# Editing a minibinder against a bacterial single-stranded DNA-binding protein

The target is a bacterial protein that coats and protects exposed single-stranded DNA. The site of interest takes in its N-terminal strand, neighbouring strands and loops, and its acidic C-terminal tail.

Target sequence: MNKVILMGRLTKKPEVKYTQQNVAVARYTLAVARRFQQKGQSEVDFINCITFGKSAEFAQKYLNKGKQIAIVGKIQVRSWENENSQKQWSTEVIVEEQYFADSKVNETEGNSFNTVEQSDDDLPF

Starting binder, 90 residues: SPYVSEKEFRRRMRMLLRIAVRVLRKHPDVEEITVQGVNASPEDVIAFLRAFARLLGIPEYRIVKRPDNTYVLIAEYKGKPMRLLRQAAQ

The predicted pose of the binder on its target:
Amino acid sequence: MNKVILMGRLTKKPEVKYTQQNVAVARYTLAVARRFQQKGQSEVDFINCITFGKSAEFAQKYLNKGKQIAIVGKIQVRSWENENSQKQWSTEVIVEEQYFADSKVNETEGNSFNTVEQSDDDLPF
Amino acid sequence: SPYVSEKEFRRRMRMLLRIAVRVLRKHPDVEEITVQGVNASPEDVIAFLRAFARLLGIPEYRIVKRPDNTYVLIAEYKGKPMRLLRQAAQ
């Protein structure tokens, strides 16, 4: 099983295209910030994402630059050769689930109670 | 500040934890679980992985630091070694 779970902000509006079979394909990049603003370390990891079908339509309709989301997906590495017969690689996350991740988004849980709220003392965070 | 406050960071980590637990519970016949943490302080990553294992009820596990400074939760089930995600490389 290959699963990746990330939370980050979109660097810009998703780019959306359609296949020959009219399947939506959305591409976007998530900026995954560090916990703290560290002196001498302001690194943000940029994660390339691709999604298909209804998830791509969701991204097209609801996602914009700066939107905070959580995703579930899988890592895919693709390769090809350029015209000089040199191997090229690209690493992407194929997004399977998307969640709004601001402090008030928890509709995927389906209730008004978030279990983590009652357990804050027992969790390290 | 453009950076995430500690309170907001904790809320986001808890959301990620709940999502991760839900994902893994959809795979009840998995004998080995390999989880890779993403991009937080080492202490935060380790804390997340321990909470993840506890909430899933994983009785045996270890947390391994990779040479690339990522952390991996490796579930050990019936003493079997972990599965790795290296299939995507090369």

Every structure and binding change here comes from a computer model's prediction, and none is measured. The model cannot place the starting binder on the target with confidence. All edits are to the binder, and each mutant is built on and compared with the best design so far.

## I19Y/F48V

Were the binder to carry I19Y/F48V, how would it fare? Likely worse, the model predicts. The first helix gains an aromatic ring and the second loses one, but with placement uncertain, contacts cannot explain the decline.

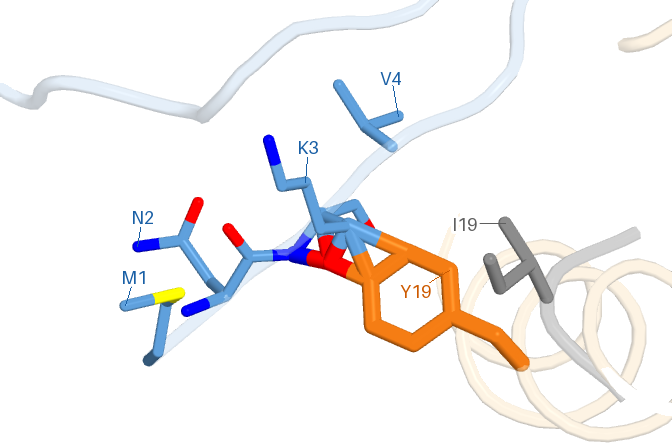
I19Y near target M1, N2, K3 and V4, with the old binder laid onto the new pose (old side chain gray, new orange, target blue). Dashes in these pictures mark polar contacts in a single prediction; the text follows the consensus of the predictions, so the two can differ.

## M15Y/A40Q

How does M15Y/A40Q affect the bound state? Its predicted stability is about the same. Y15, in the first helix, now lies against target M7, A70, A101 and F113 and hydrogen-bonds to the backbone of F100 and F113. Q40, in a loop, makes no lasting contact. New contacts alone do not guarantee a gain, and the starting design stays.

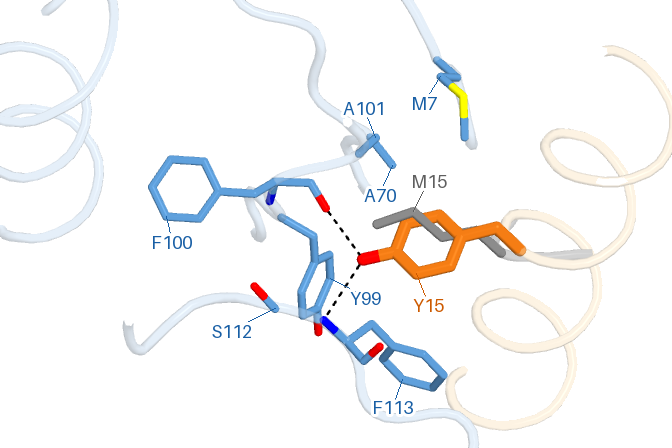
M15Y with target M7, A70, Y99, F100, A101 and F113.

## I19Y/F48L

Would I19Y/F48L help or hurt? Hurt, by prediction, and the pose stays unresolved. Leucine preserves more bulk at 48 than valine does, yet both mutants decline. Either their shared tyrosine or the lost phenylalanine could be responsible.

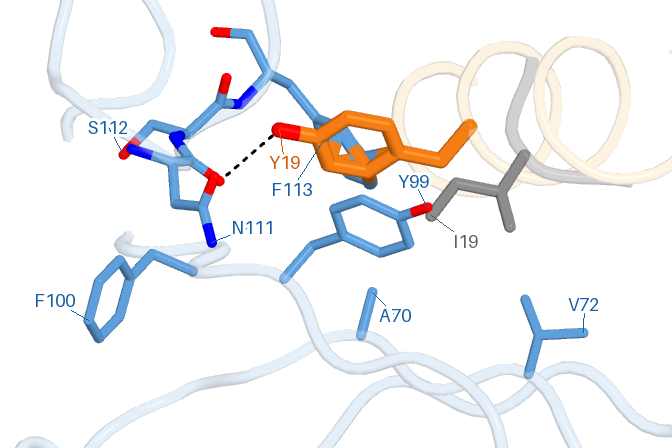
I19Y with target A70, V72, Y99, F100 and F113.

## F9T/A20E

Would F9T/A20E be worth keeping? No, predicted binding declines. Both edits make the first helix more polar, and threonine suits helices poorly, but there are no reliable contacts to confirm a cause.

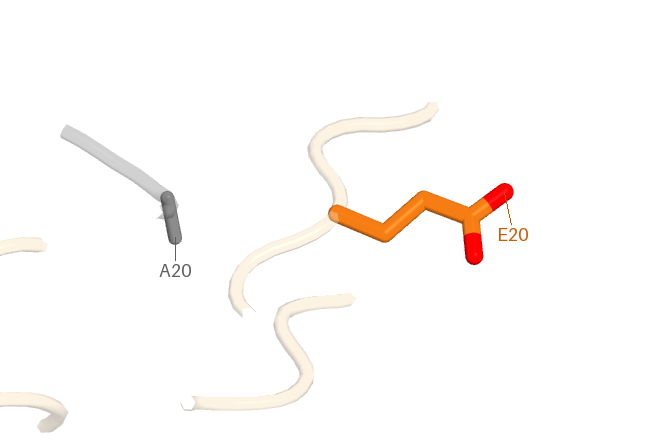
A20E, with the old binder laid onto the new pose and no target residue close enough to draw.

## R12Y/V38I

R12Y/V38I: keep or toss? Toss; modelled binding worsens. A ring replaces a charge in the first helix and a loop residue grows slightly, with no dependable pose to show which matters.

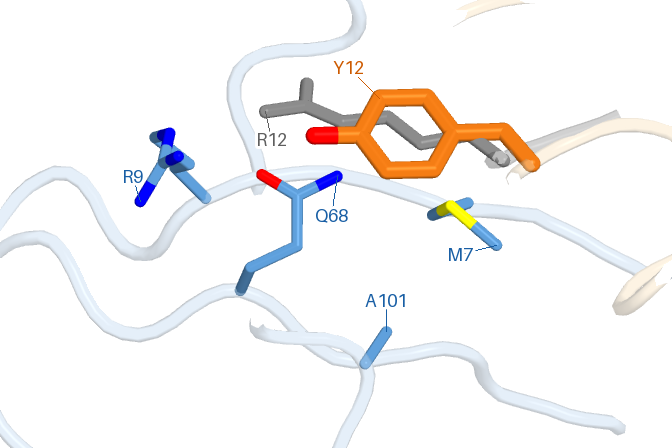
R12Y with target M7, R9, Q68 and A101.

## R12K/A20K

How would a binder with R12K/A20K compare? It is expected to do worse. The first helix keeps its positive charge at 12 and gains another at 20, but where they sit on the target is unclear.

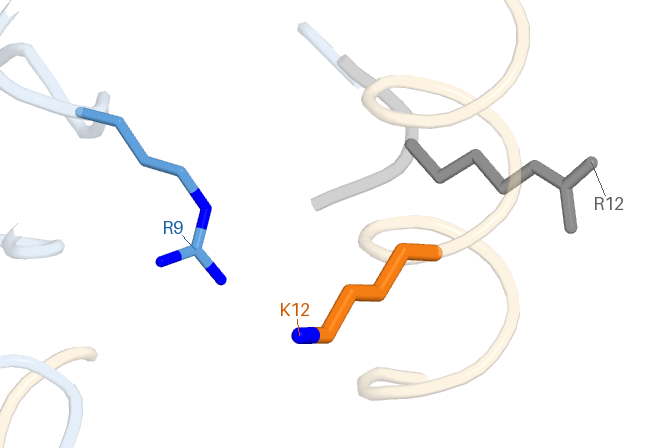
R12K near target R9, with the old binder laid onto the new pose.

## R66K/L73I

What does R66K/L73I do to the bound state? Little, in the model. These conservative swaps in the second and third strands preserve charge and hydrophobicity. Placement remains doubtful, and neither is kept.

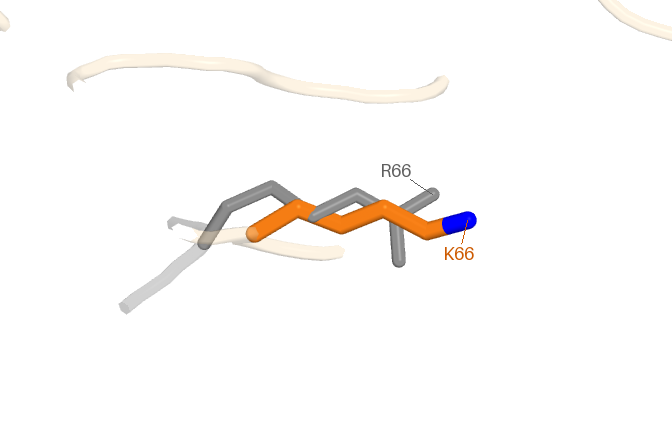
R66K, with the old binder laid onto the new pose and no target residue within drawing range.

## L16E/L24N

Does L16E/L24N help or hurt the interaction? It is predicted to hurt. Losing these leucines may cost the first helix useful hydrophobic surface, though no trustworthy pose backs that inference.

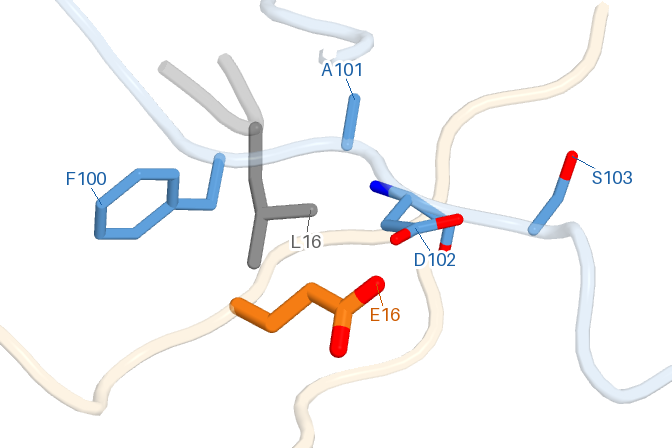
L16E near target F100, A101, D102 and S103, with the old binder laid onto the new pose.

## H27V/A47W

If H27V/A47W were adopted, would it pay off? No, computed binding falls. A loop histidine turns hydrophobic and the second helix gains a bulky ring. The unsettled pose leaves the cause open.

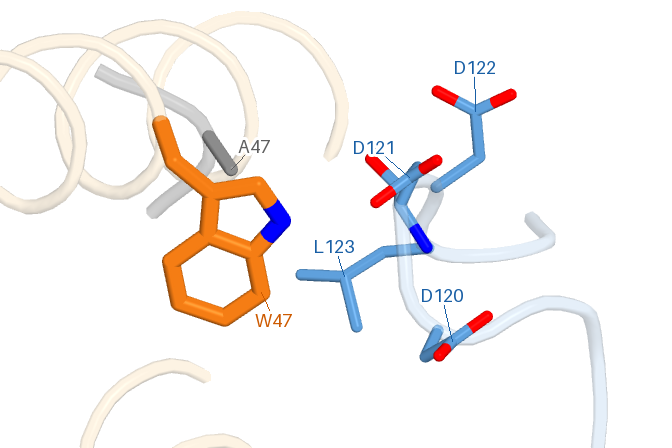
A47W near target D120, D121, D122 and L123, with the old binder laid onto the new pose.

## E8K/R12V

Keep or toss E8K/R12V? Toss; predicted binding weakens. The first helix has one charge reversed and another replaced by valine, a poor helix former. Again, no reliable contacts emerge.

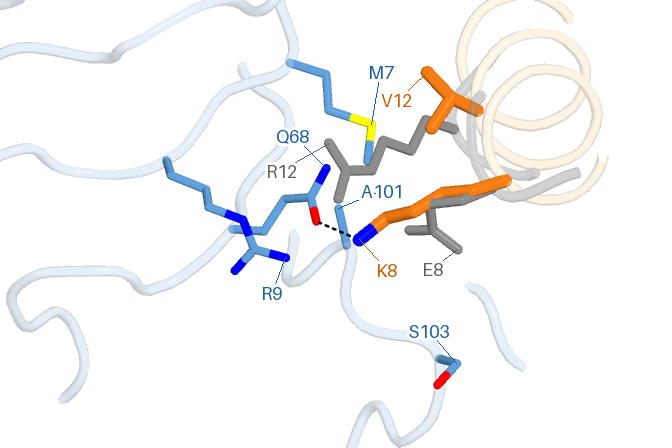
E8K/R12V with target M7, R9, Q68, A101 and S103.

## R12Q/L56A

How would the binder fare with R12Q/L56A? Better, the model predicts, and this becomes the best design so far. The binder now has a defined pose, with Q12 against target M7, while A56 in the second helix has no steady contact. Neutral, helix-friendly glutamine may suit that spot, but neither edit is tested alone, so the credit belongs to the pair.

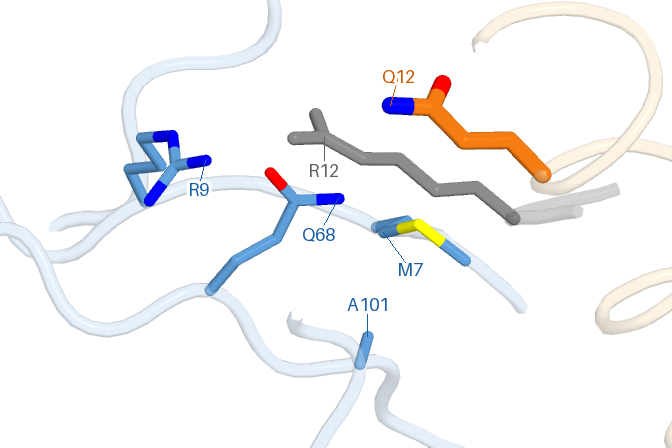
R12Q with target M7, R9, Q68 and A101.

## R10E/R54Y

What is the impact of R10E/R54Y on the bound state? It is modelled as essentially unaltered, so the pair is left behind. E10 gives up arginine's hydrogen bond to the target's P124 backbone and its contact with F125. Y54 trades a salt bridge with target D122 for packing against P124. Binder L17 and A51 take over from A47 and F48 in touching target F125, which may compensate.

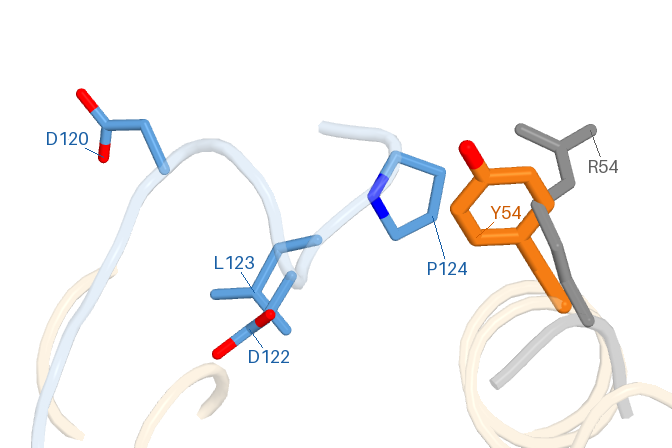
R54Y with target D120, D122, L123 and P124.

## L17H/A20P

Would L17H/A20P help or hurt? Hurt, by prediction, and the pose becomes uncertain. Binder L17 rests on target L123, and A20 grazes target I5. Histidine is a more polar partner for leucine, and proline disrupts helices, so either could be to blame.

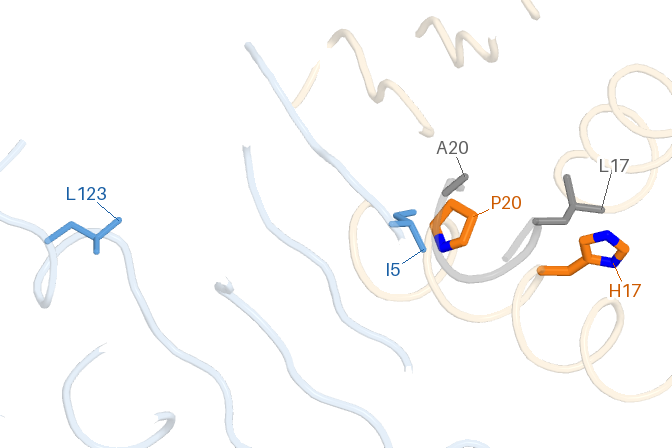
L17H/A20P with target I5 and L123.

## F9Y/R54N

Is F9Y/R54N worth keeping? Not especially; predicted binding barely changes. Y9 leans on target R35 just as phenylalanine does. N54 loses the salt bridge to target D122, and binder L16 leaves target L6, suggesting that neither contact is essential.

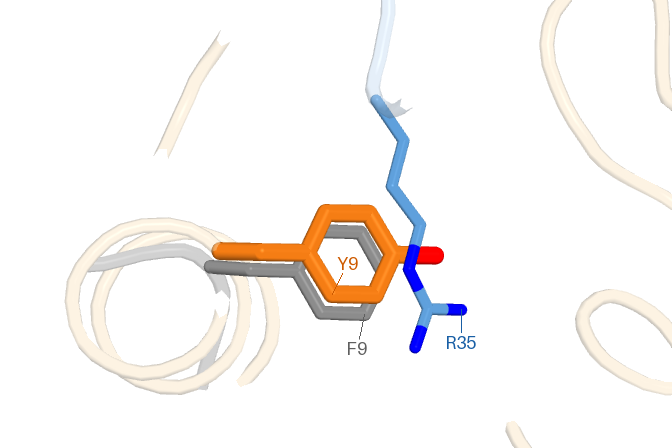
F9Y with target R35.

## R54Y/L55F

R54Y/L55F: keep or toss? Either, as modelled binding is about level, so the design stays as it is. Y54 only brushes target D122, its former salt-bridge partner. F55 reaches target L123, which L55 does not steadily touch, while binder L17 loses that contact and A51 meets target F125. The tail seems to swap hydrophobic partners without net gain.

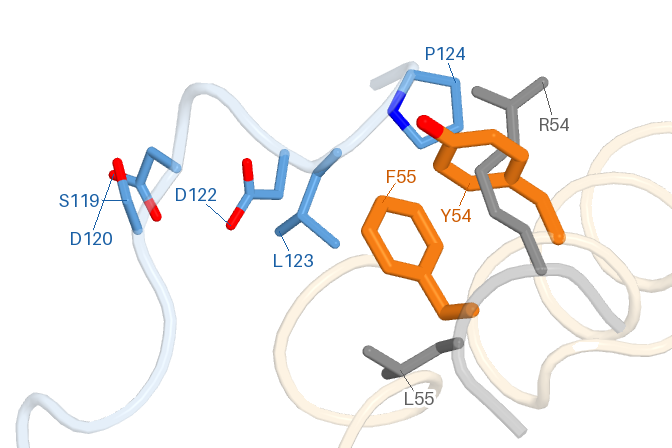
R54Y/L55F with target S119, D120, D122, L123 and P124.

## R18K/H27M

Were the binder to carry R18K/H27M, how would it compare? Likely on par, by prediction, and it is not adopted. K18 exchanges arginine's contact with target Q118 for a salt bridge to D120. M27 touches target M1 and K3, as histidine does, and binder L16 loses target L6. Even a well-matched charge pair brings no overall gain here.

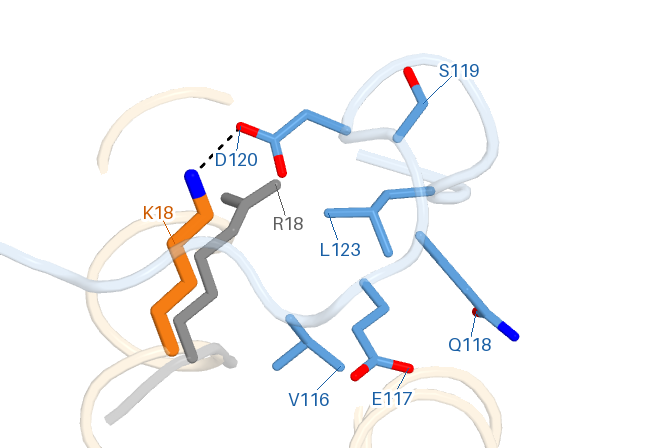
R18K with target V116, E117, Q118, S119, D120 and L123.

## R11M/A20F

How does R11M/A20F affect the bound state? It is predicted to destabilise it, and confidence in the pose is lost. Methionine cannot replace the hydrogen bond from binder R11 to the target's A101 backbone, beside its contact with S103. Phenylalanine may also crowd the place where A20 skims target I5.

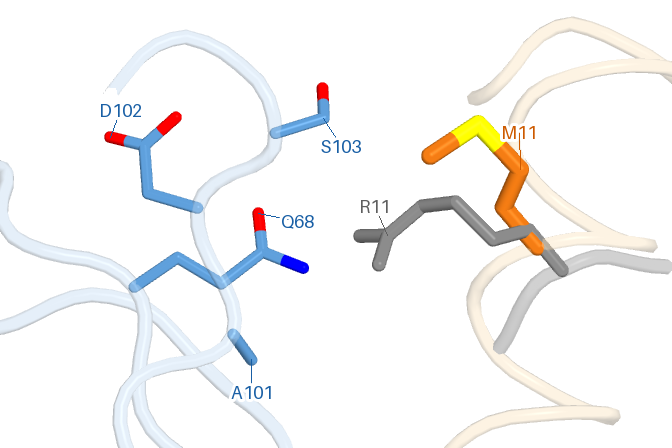
R11M with target Q68, A101, D102 and S103.

## M15L/H27D

Does M15L/H27D help or hurt? It helps greatly in the model and is carried forward. L15 retains methionine's contacts with target M7 and A101 but drops Y99, while D27 keeps target M1 and leaves K3.

The larger change is a shift in pose. Binder Q12 now hydrogen-bonds to target Q68, V30 settles against target K3, and E31 pairs backbone to backbone with target M1. Binder L16 loses target L6, and A47 loses target F125. The gain plausibly reflects better seating along the target's N-terminus, though neither edit can be singled out.

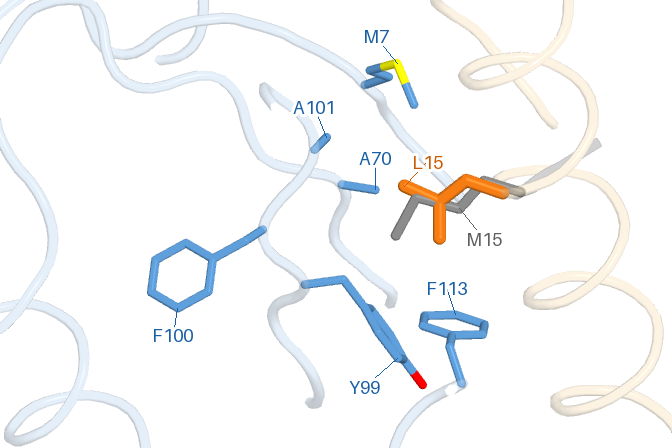
M15L with target M7, A70, Y99, F100, A101 and F113.

## E31L/T34A

Would E31L/T34A be worth adopting? No, predicted binding drops sharply and the pose is no longer dependable. Binder E31 hydrogen-bonds to the target's M1 backbone, and T34, in the first strand, pairs with the backbone of target K3 and I5. Backbone bonds need no particular side chain, but alanine favors strands less than threonine, and leucine lacks glutamate's polar tip. Either could loosen the pairing.

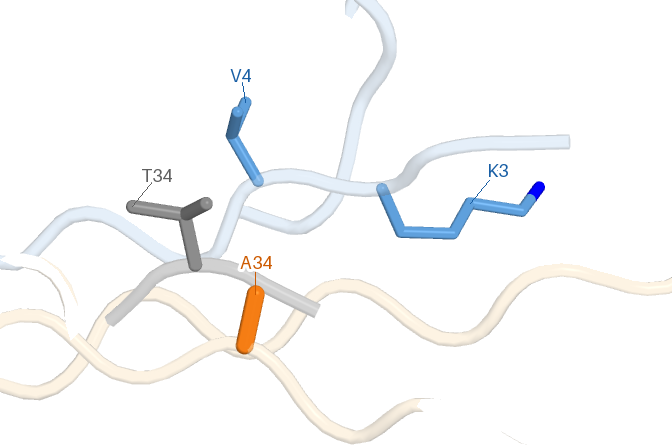
T34A near target K3 and V4, with the mutant laid onto the earlier design's pose.

## What does this target want from a binder?

The best design overall carries R12Q/M15L/H27D/L56A. It has a confidently modelled interface and is predicted to bind far better than the start.

Final sequence: SPYVSEKEFRRQMRLLLRIAVRVLRKDPDVEEITVQGVNASPEDVIAFLRAFARLAGIPEYRIVKRPDNTYVLIAEYKGKPMRLLRQAAQ

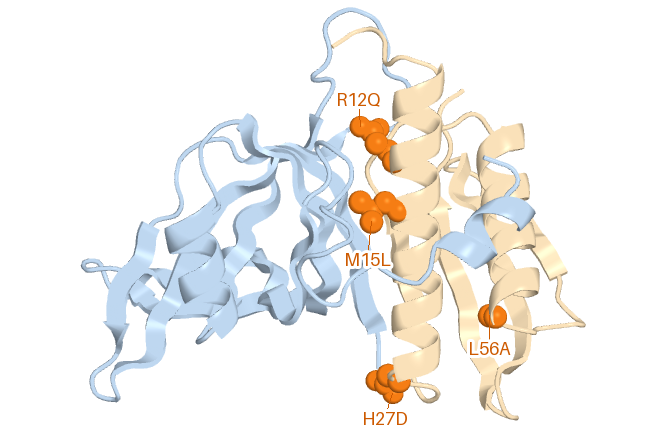
The final complex, with the target pale blue, the binder pale orange and side chains that differ from the start as orange spheres.

The predictions favor a binder that pairs with the target's N-terminal strand. Binder E31, E32, T34 and Q36 make backbone hydrogen bonds along target M1, K3, I5 and M7. Hydrophobic binder residues cover that strand: I19, V23, I33 and V35 on target I5, and L15, L16 and V38 on target M7.

Around this patch, the favored design uses polar side chains. Binder Q12 bonds to target Q68 and R11 to the target's A101 backbone, while R22 and K26 form salt bridges with target E97. Aspartate at binder 27 sits against target M1.

The target's tail gets hydrophobic cover, with binder M13 and F48 on F125, and L17 and L55 on L123. Binder R18 pairs with target D120, although edits at 10, 18, 54 and 55 leave predicted binding about level.

The predictions disfavor mutants that replace A20, put tyrosine at 19 while shrinking F48, remove the first helix's leucines or R11, or alter E31 and T34 together. Since every edit comes with a partner, these cautions apply most firmly to the combinations tried.